Client: The target is Arabidopsis thaliana non-specific lipid transfer protein GPI-anchored 29. Its site is a hydrophobic patch of helices and loops with charged edges, and the binder is an antibody Fv.

Target sequence: ASDCDTLVITLFPCLPFISIGGTADTPTASCCSSLKNILDTKPICLCEGLKKAPLGIKLNVTKSATLPVACKLNAPPVSACDSLPPASPPTANGQAPVWGSGWAPAPSPS

Starting Fv: VH: EVTLKESGPALVKPTQTLTLTCTFSGFSLSTSKVAVGWIRQPPGKALEWLANISYSGIKYYNPSLKNRLTISKDTSKNQVVLTMTNMDPVDTATYYCARLRYRIADVWGQGTMVTVSS VL: DIQMTQSPSSLSASVGDRVTITCLASEDIHMALAWYQQKPGKAPKLLIYAAIYLYSGVPSRFSGSGSGTDYTLTISSLQPEDFATYYCQQIFTSSTTFGGGTKVEIK

Predicted complex (target, then binder):
């Protein structure tokens, strides 16, 4: 489906960590499980959930950008959401993947 | 400012089909990333969710009423329509439409009272 | 379907009282919960979304808390305009469900 609502709703447990005024210093297990599921299912929905301030909630830019790392997950940087989805494939060694339709996370370097 | 208004008959006879229309002002269904839902409330009773239609047109129905409900949108008229078949006196209620963001009803219409009686 | 058990069904309170209303979900709803206020003859109004966040224009005496299956709406100092019926709604599943409501009345 083209809608991200179902997946973004599962990120609500992340809000105490990523929102401005949020009280959590680290994301919960529930938050991180949801993040992993979005990455495995429809990664572009993270742009809506982490960058575009759903429901008008003010997000802490630094914590939003670091959420995948805090959950020990591999994802493109949230800043890549500002780029139009280029026709770029998964990136070469040493270059982060970009958000866009049809992208995939970069393979682990060896 | 976003407003929603329900319209349709105030009185329906048992077995008839109810058609309700929700008309939007202050935003466009064709360009906004919002969904629309219908909720009803029998007099003196709790709210009951009926149906949602997502931004992309995916439809969701209350399972207990699924065979009786149809939801559709007409973006050119900025309207969402709910049809409910085989009406019964227990379906007497105030019917609300609402704008949904992430399934949360952040703007509600005033509601329209529908009475089902012979 | 996820059942929402809201308690109490009614309560009586005085202006200035602290009021607590609870919703229990039949399974984990991951903070996907909204609270609404409804006055007689009026449409509901959104108070709280994502379990803990105040909707725009809602007075700060309202607060939401909870996670998992247990959620609470608190009014820290009840005002005359707060006498109303309150509903929770889980929105975690596409088949969303409301609680049965809590009527807050003048003592």
């Amino acid at each position: 489906a083209s809608d991200c609502d179902t997946l973004v709703i599962t990120l609500f447990p992340c809000l105490p960590f990523i929102s401005i005024g949020g009280t959590a210093d680290t994301p919960t297990a529930s938050c991180c499980s949801s993040l992993k599921n979005i990455l495995d299912t429809k990664p572009i929905c993270l742009c809506e959930g982490l960058k575009k301030a759903p429901l008008g909630i003010k997000l802490n830019v630094t914590k939003s950008a670091t959420l995948p790392v805090a959950c020990k997950l591999n994802a493109p940087p949230v800043s890549a959401c500002d780029s139009l989805p280029p026709a770029s494939p998964p990136t070469a060694n040493g270059q982060a993947p970009v958000w866009g339709s049809g992208w995939a996370p970069a393979p682990s370097p060896s | 400012e976003v407003t929603l208004k329900e319209s349709g008959p105030a009185l329906v006879k048992p077995t008839q089909t109810l058609t309700l229309t929700c008309t939007f002002s202050g935003f466009s269904l064709s360009t906004s990333k919002v969904a629309v839902g219908w909720i009803r409330q029998p007099p003196g009773k709790a709210l009951e969710w009926l149906a949602n239609i997502s931004y992309s047109g995916i439809k969701y129905y209350n399972p207990s009423l699924k065979n009786r409900l149809t939801i559709s949108k007409d973006t050119s008229k900025n309207q969402v329509v709910l049809t409910m078949t085989n009406m019964d006196p227990v379906d007497t209620a105030t019917y609300y439409c609402a704008r949904l963001r992430y399934r949360i009803a952040d703007v509600w219409g005033q509601g329209t009272m529908v009475t089902v009686s012979s | 379907d996820i059942q929402m058990t809201q308690s109490p069904s009614s309560l009586s309170a005085s202006v200035g009282d602290r009021v607590t209303i609870t919703c229990l979900a039949s399974e984990d709803i991951h903070m996907a919960l909204a609270w609404y206020q409804q006055k007689p003859g009026k449409a509901p109004k959104l108070l709280i979304y994502a379990a803990i966040y105040l909707y725009s224009g809602v007075p700060s005496r309202f607060s939401g808390s909870g996670s998992g299956t247990d959620y609470t709406l608190t009014i820290s100092s009840l005002q005359p305009e707060d006498f109303a019926t309150y509903y929770c709604q889980q929105i975690f599943t596409s088949s969303t469900t409301f609680g049965g409501g809590t009527k807050v009345e003048i003592k």

Consultant: All the structures and binding outcomes here are computed, not measured. Binder residues carry HC or LC, for heavy or light chain, and unlabelled residues are the target's. Numbering is sequential along each chain, without an antibody scheme. Each mutant is built on the template, the best design so far.

Client: True or false: HC Y102K and I104V with LC H30V would favor binding.

Consultant: False; they are predicted to disfavor it strongly. In CDR-H3, HC Tyr102 lies against Val8, Ile9, Pro54 and Leu55 and hydrogen-bonds to Glu48. Lysine trades that for salt bridges with Asp5 and Glu48. HC Val104 loses Phe12, and LC Val30 swaps Pro13 and Ser30 for Thr10. The charge pairs apparently cannot repay the combined losses.

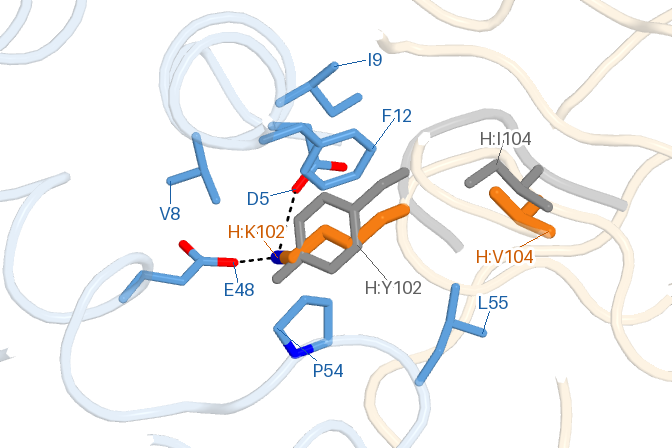
HC Y102K and I104V, old side chains gray and new orange, with target residues including Asp5, Phe12 and Glu48 in blue. Throughout, dashed lines are the polar contacts of just the one model drawn; the description keeps to bonds found in a majority of the models.

Client: In the model, do HC S56R and A105L with LC H30S tighten or loosen the complex?

Consultant: They loosen it. HC Arg56, in CDR-H2, forfeits serine's hydrogen bonds to Ser2 and Asp3. LC Ser30, in CDR-L1, keeps Pro13 but loses the bond to target Ser30. HC position 105 makes no lasting contact either way, so the missing bonds may be responsible.

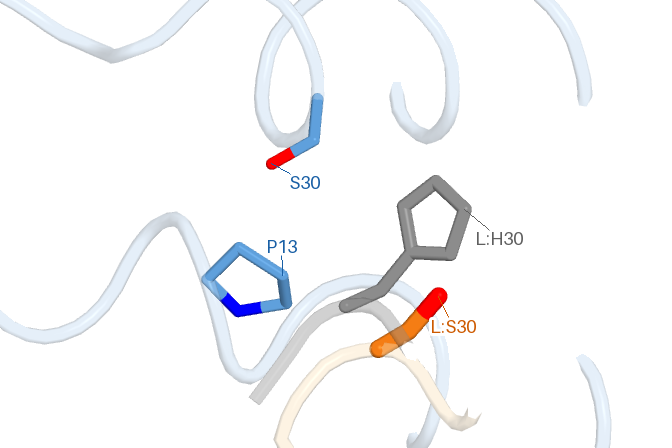
LC H30S beside target Pro13 and Ser30.

Client: With HC Y102S alone, is binding tightened or loosened?

Consultant: Loosened, by the look of the prediction. Serine only grazes Ile9, Phe12 and Pro54 and loses the Glu48 bond. This hydrophobic spot seems to need a large side chain.

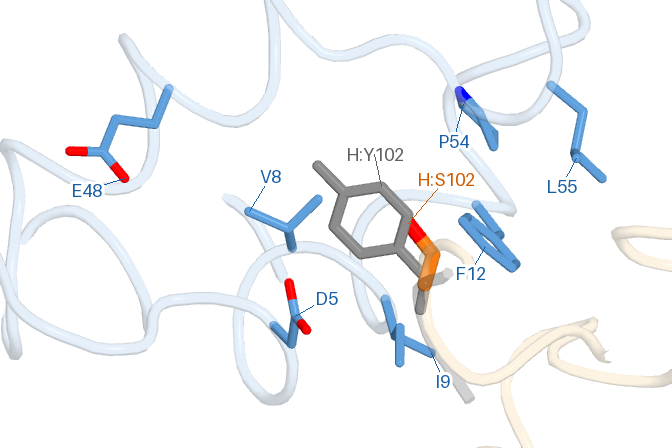
HC Y102S among Val8, Ile9, Glu48 and Pro54.

Client: Is LC Y49S an improvement over the template?

Consultant: Yes, a slight predicted improvement, so it becomes the template. This framework position keeps Leu55 but gives up Ile57. The contacts don't explain the gain.

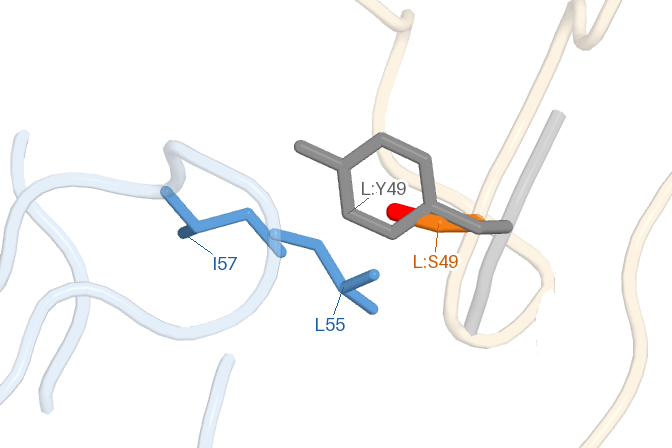
LC Y49S beside Leu55 and Ile57.

Client: What happens to binding in the HC R103I mutant?

Consultant: It is expected to fall sharply. Isoleucine still rests on Ile9 but cannot make arginine's hydrogen bond to Thr6, suggesting that this CDR-H3 position needs a polar tip.

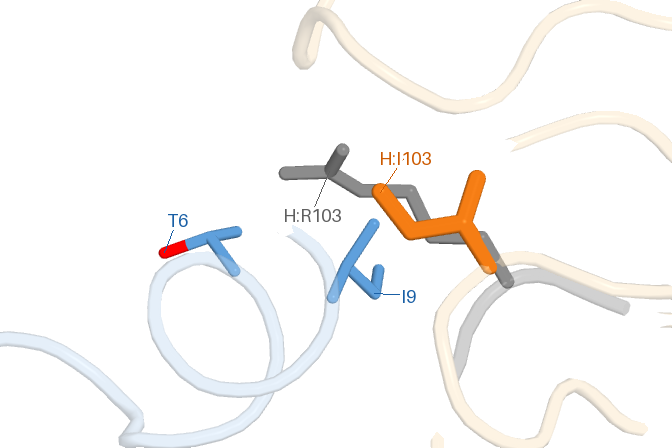
HC R103I beside Thr6 and Ile9.

Client: True or false: HC S32Y, K33F and S56R would favor binding.

Consultant: False; predicted binding weakens. Two previously idle CDR-H1 positions engage: HC Tyr32 meets Glu48, and HC Phe33 covers a patch including Cys4, Val8 and Gly49. HC Arg56 bonds to the Ser2 backbone but approaches Lys42. Repulsion between those positive charges may offset the new packing.

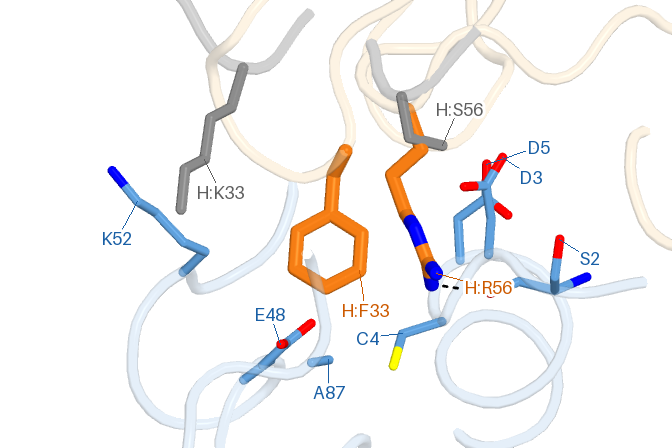
HC K33F and S56R near Ser2, Cys4 and Glu48, with the old binder laid onto the new pose.

Client: Do HC S54N and R101N with LC S49Y tighten or loosen the modelled complex?

Consultant: Neither; it is about unchanged, and the template stays. HC Asn54 skims Asp3 as serine does, HC Asn101 bonds to the Leu55 backbone, and LC Tyr49 regains Ile57. Meanwhile LC Tyr53 loses Ser19, perhaps cancelling the gains.

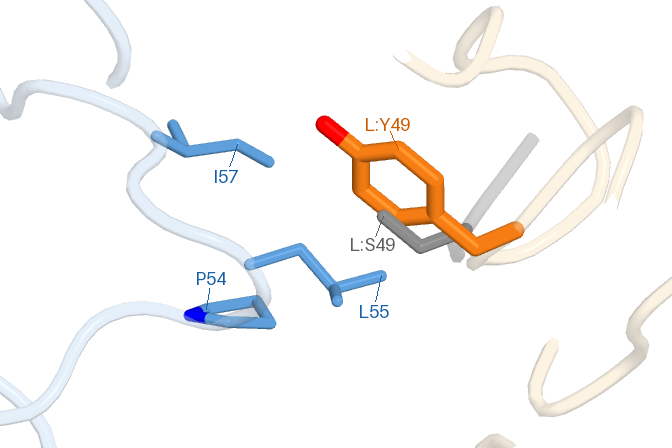
LC S49Y near Pro54, Leu55 and Ile57.

Client: With HC I58R and I104W plus LC F92T, is binding tightened or loosened?

Consultant: Loosened greatly, going by the model. HC Arg58 pairs with Asp3, HC Trp104 adds Phe12 and Pro54, and LC position 92 remains marginal. HC Arg103 comes off Ile9. Tryptophan's bulk might disturb the loop, but the contacts don't account for so large a drop.

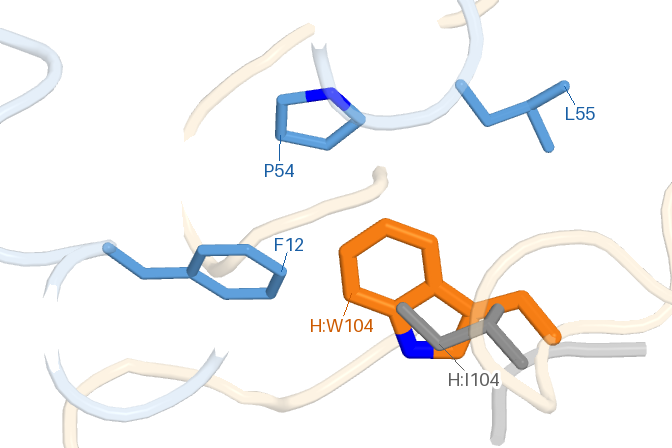
HC I104W against Phe12, Pro54 and Leu55.

Client: Is HC Y102R with LC H30V and A50F an improvement?

Consultant: No, a large predicted step backward. The model cannot place this mutant reliably, so its contacts are unknown. In the template, HC Tyr102 covers Val8, Ile9 and Pro54, and LC Ala50 sits against Phe12. Charge at the first or crowding at the second could be at fault.

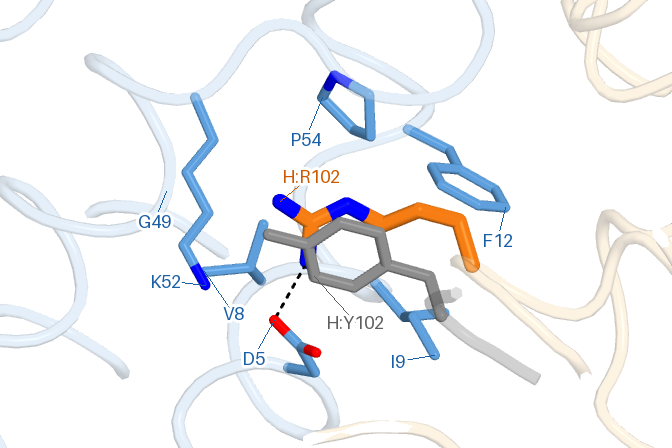
HC Y102R with Val8, Ile9, Phe12 and Pro54.

Client: What happens to binding with HC S56V and I104Y plus LC Y55E?

Consultant: It likely drops steeply, according to the model. HC Val56 picks up Ala1 and HC Tyr104 adds Phe12, while LC Glu55 loses tyrosine's faint touch on target Leu55. HC Tyr102 also leaves Ile9, and LC Tyr53 leaves Leu15, so the local gains may cost better contacts elsewhere.

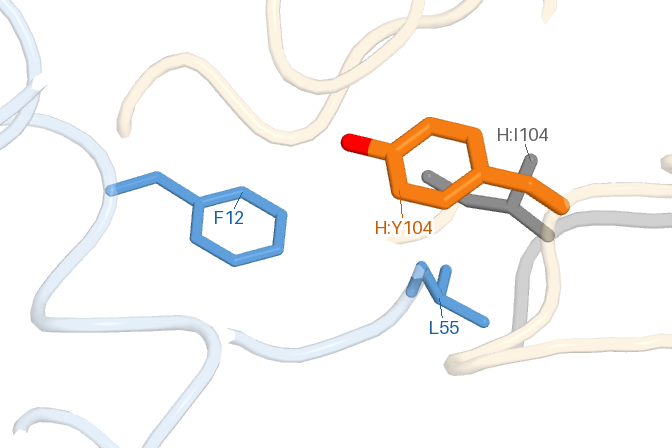
HC I104Y beside Phe12 and Leu55.

Client: True or false: HC K33F and R101D with LC H30K would favor binding.

Consultant: True in the prediction, and this becomes the template. HC Phe33 spreads over Cys4, Asp5, Val8, Glu48, Gly49 and Lys52, where lysine has no steady hold. HC Asp101 reverses the charge of a barely engaged arginine and forms a salt bridge with Lys52. LC Lys30 replaces histidine's glancing contacts, lying along Thr10 and Pro13 and hydrogen-bonding to Ser33, Ser34 and the Ser30 backbone. Each looks complementary, but none can be credited alone.

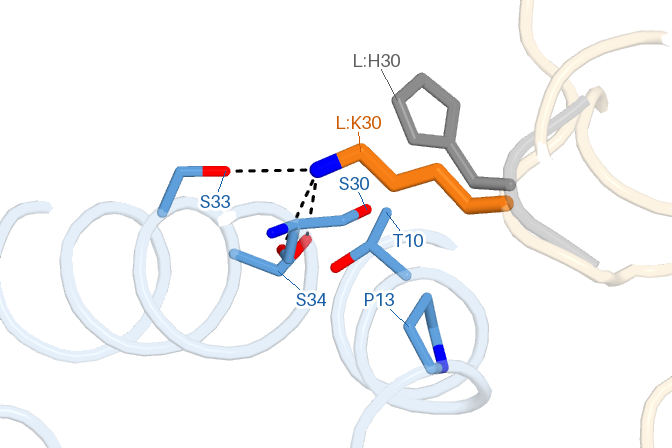
LC H30K with target Thr10, Pro13, Ser30, Ser33 and Ser34.

Client: In the model, do HC S32D, S56R and D101R tighten or loosen the complex?

Consultant: They loosen it. HC Asp32 holds nothing, HC Arg56 trades an Asp3 hydrogen bond for a Glu48 salt bridge, and HC Arg101 cannot pair with Lys52. HC Phe33 also slips off Cys4, Asp5 and Val8. Those last two changes plausibly explain the decline.

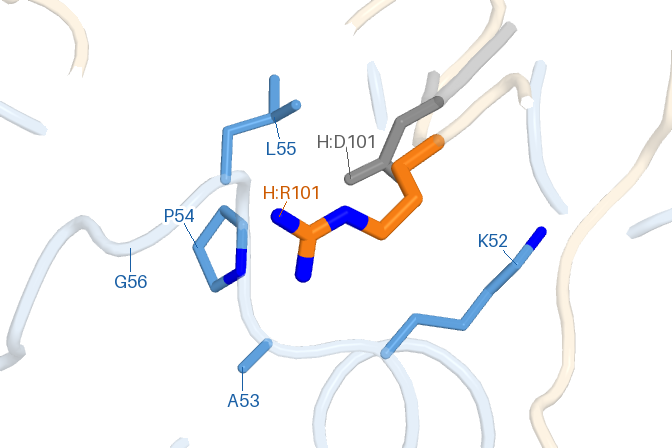
HC D101R near Lys52, Pro54 and Leu55.

Client: With HC S56R by itself, is binding tightened or loosened?

Consultant: Seemingly neither, as computed, so the template stands. Arginine exchanges the Asp3 hydrogen bond for one to the Ser2 backbone and bridges to Glu48, but sits near Lys42. Attraction and repulsion may roughly balance.

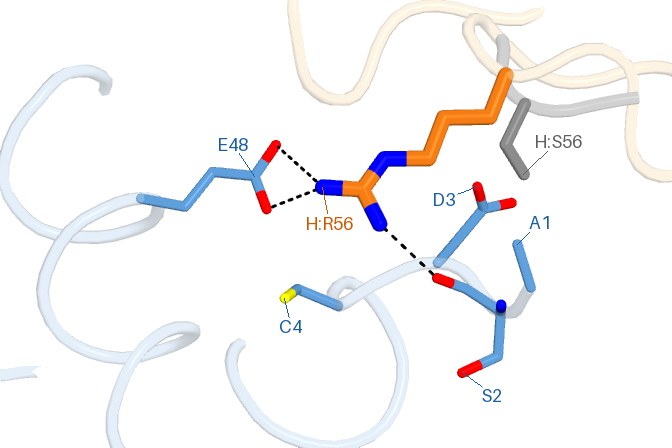
HC S56R near Ser2, Asp3 and Glu48.

Client: Is the mutant with HC S32W and Y102L plus LC Y53W an improvement?

Consultant: No, it is predicted to be on par and isn't kept. HC Trp32 reaches well beyond serine, to Cys4, Pro89 and Trp99. HC Leu102 covers Val8, Ile9, Phe12 and Pro54, hinting that nonaromatic bulk can serve there. LC Trp53 shifts from Leu15 toward Gly56 and Lys58, losing tyrosine's hydrogen bonds, and the HC Asp101 salt bridge goes too.

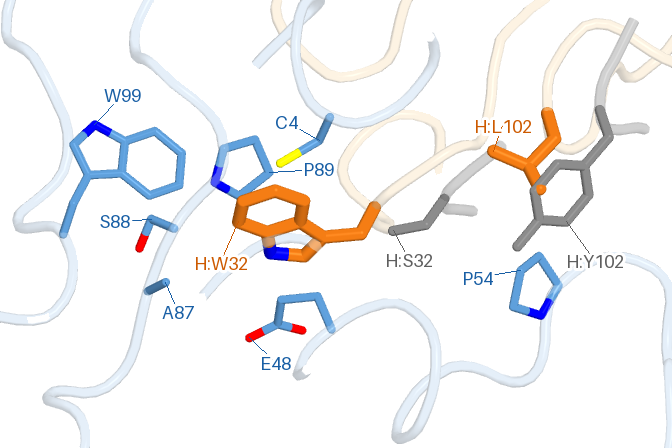
HC Y102L and S32W with Cys4, Glu48, Pro54 and Trp99.

Client: What happens to binding with HC F33N and I58R plus LC K30Y?

Consultant: It is expected to go far down. HC Asn33 abandons phenylalanine's broad patch and merely brushes Lys52, while LC Tyr30 retains only Pro13. HC Asp101 also loses its salt bridge. A new one between HC Arg58 and Asp3 apparently cannot compensate.

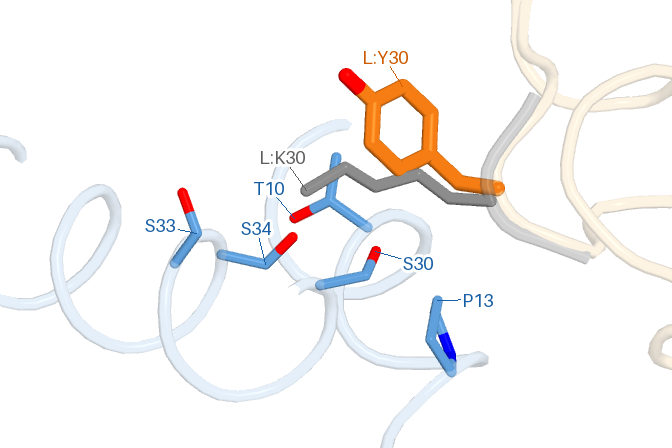
LC K30Y with target Pro13, Ser30, Ser33 and Ser34.

Client: True or false: HC S32Y and S56R with LC S49Y would favor binding.

Consultant: True, though the predicted gain is slight, and all three are kept. HC Tyr32 settles against Glu48 and Lys51, and LC Tyr49 against Leu55 and Ile57, where the serines hardly reach. HC Arg56 gives up the Asp3 hydrogen bond but pairs with Glu48, with no close approach to Lys42 evident. LC Tyr53 loses its hydrogen bonds, which may limit the benefit.

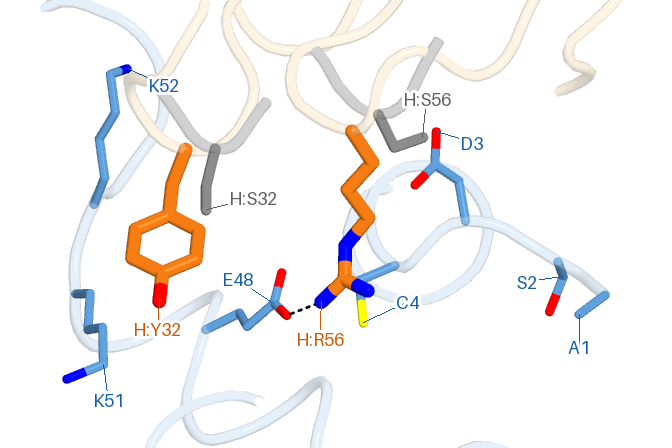
HC S56R and S32Y near Asp3, Glu48 and Lys51.

Client: Which design is best overall?

Consultant: That last mutant, which is predicted to bind far better than the start. It carries HC S32Y, K33F, S56R and R101D and LC H30K, with LC position 49 back at tyrosine.

Its sequence: VH: EVTLKESGPALVKPTQTLTLTCTFSGFSLSTYFVAVGWIRQPPGKALEWLANISYRGIKYYNPSLKNRLTISKDTSKNQVVLTMTNMDPVDTATYYCARLDYRIADVWGQGTMVTVSS VL: DIQMTQSPSSLSASVGDRVTITCLASEDIKMALAWYQQKPGKAPKLLIYAAIYLYSGVPSRFSGSGSGTDYTLTISSLQPEDFATYYCQQIFTSSTTFGGGTKVEIK

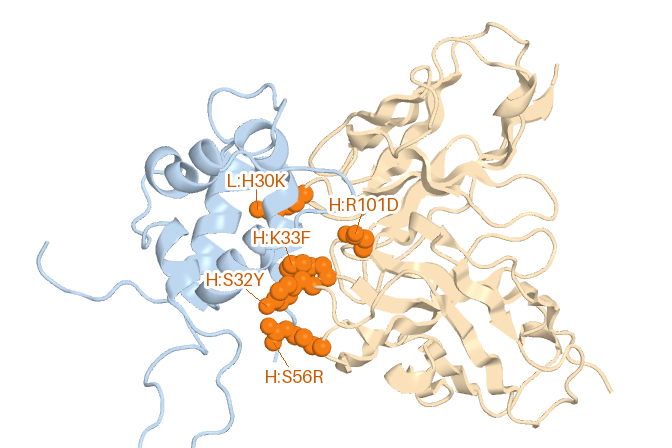
The whole final complex, target pale blue and binder pale orange, with side chains that differ from the start as orange spheres.

Client: So what does this target want from a binder?

Consultant: The predictions favor a large, uncharged side chain such as HC Tyr102 over Val8, Ile9, Phe12 and Pro54, next to HC Arg103 reaching Thr6 and Asp5. Single substitutions support both. Grouped substitutions point to an aromatic HC Phe33 by Cys4 and Val8, an acidic HC Asp101 opposite Lys52, and a long hydrogen-bond donor, LC Lys30, toward Ser33 and Ser34. HC position 56 and LC position 49 seem to matter less.

They disfavor shrinking HC Tyr102 or removing the polar tip of HC Arg103. Positive charge at HC position 102, arginine at HC position 58 and replacements for HC Ile104 also look best avoided, though those appear only alongside other substitutions. Throughout, a new salt bridge seems a poor trade for broad hydrophobic packing.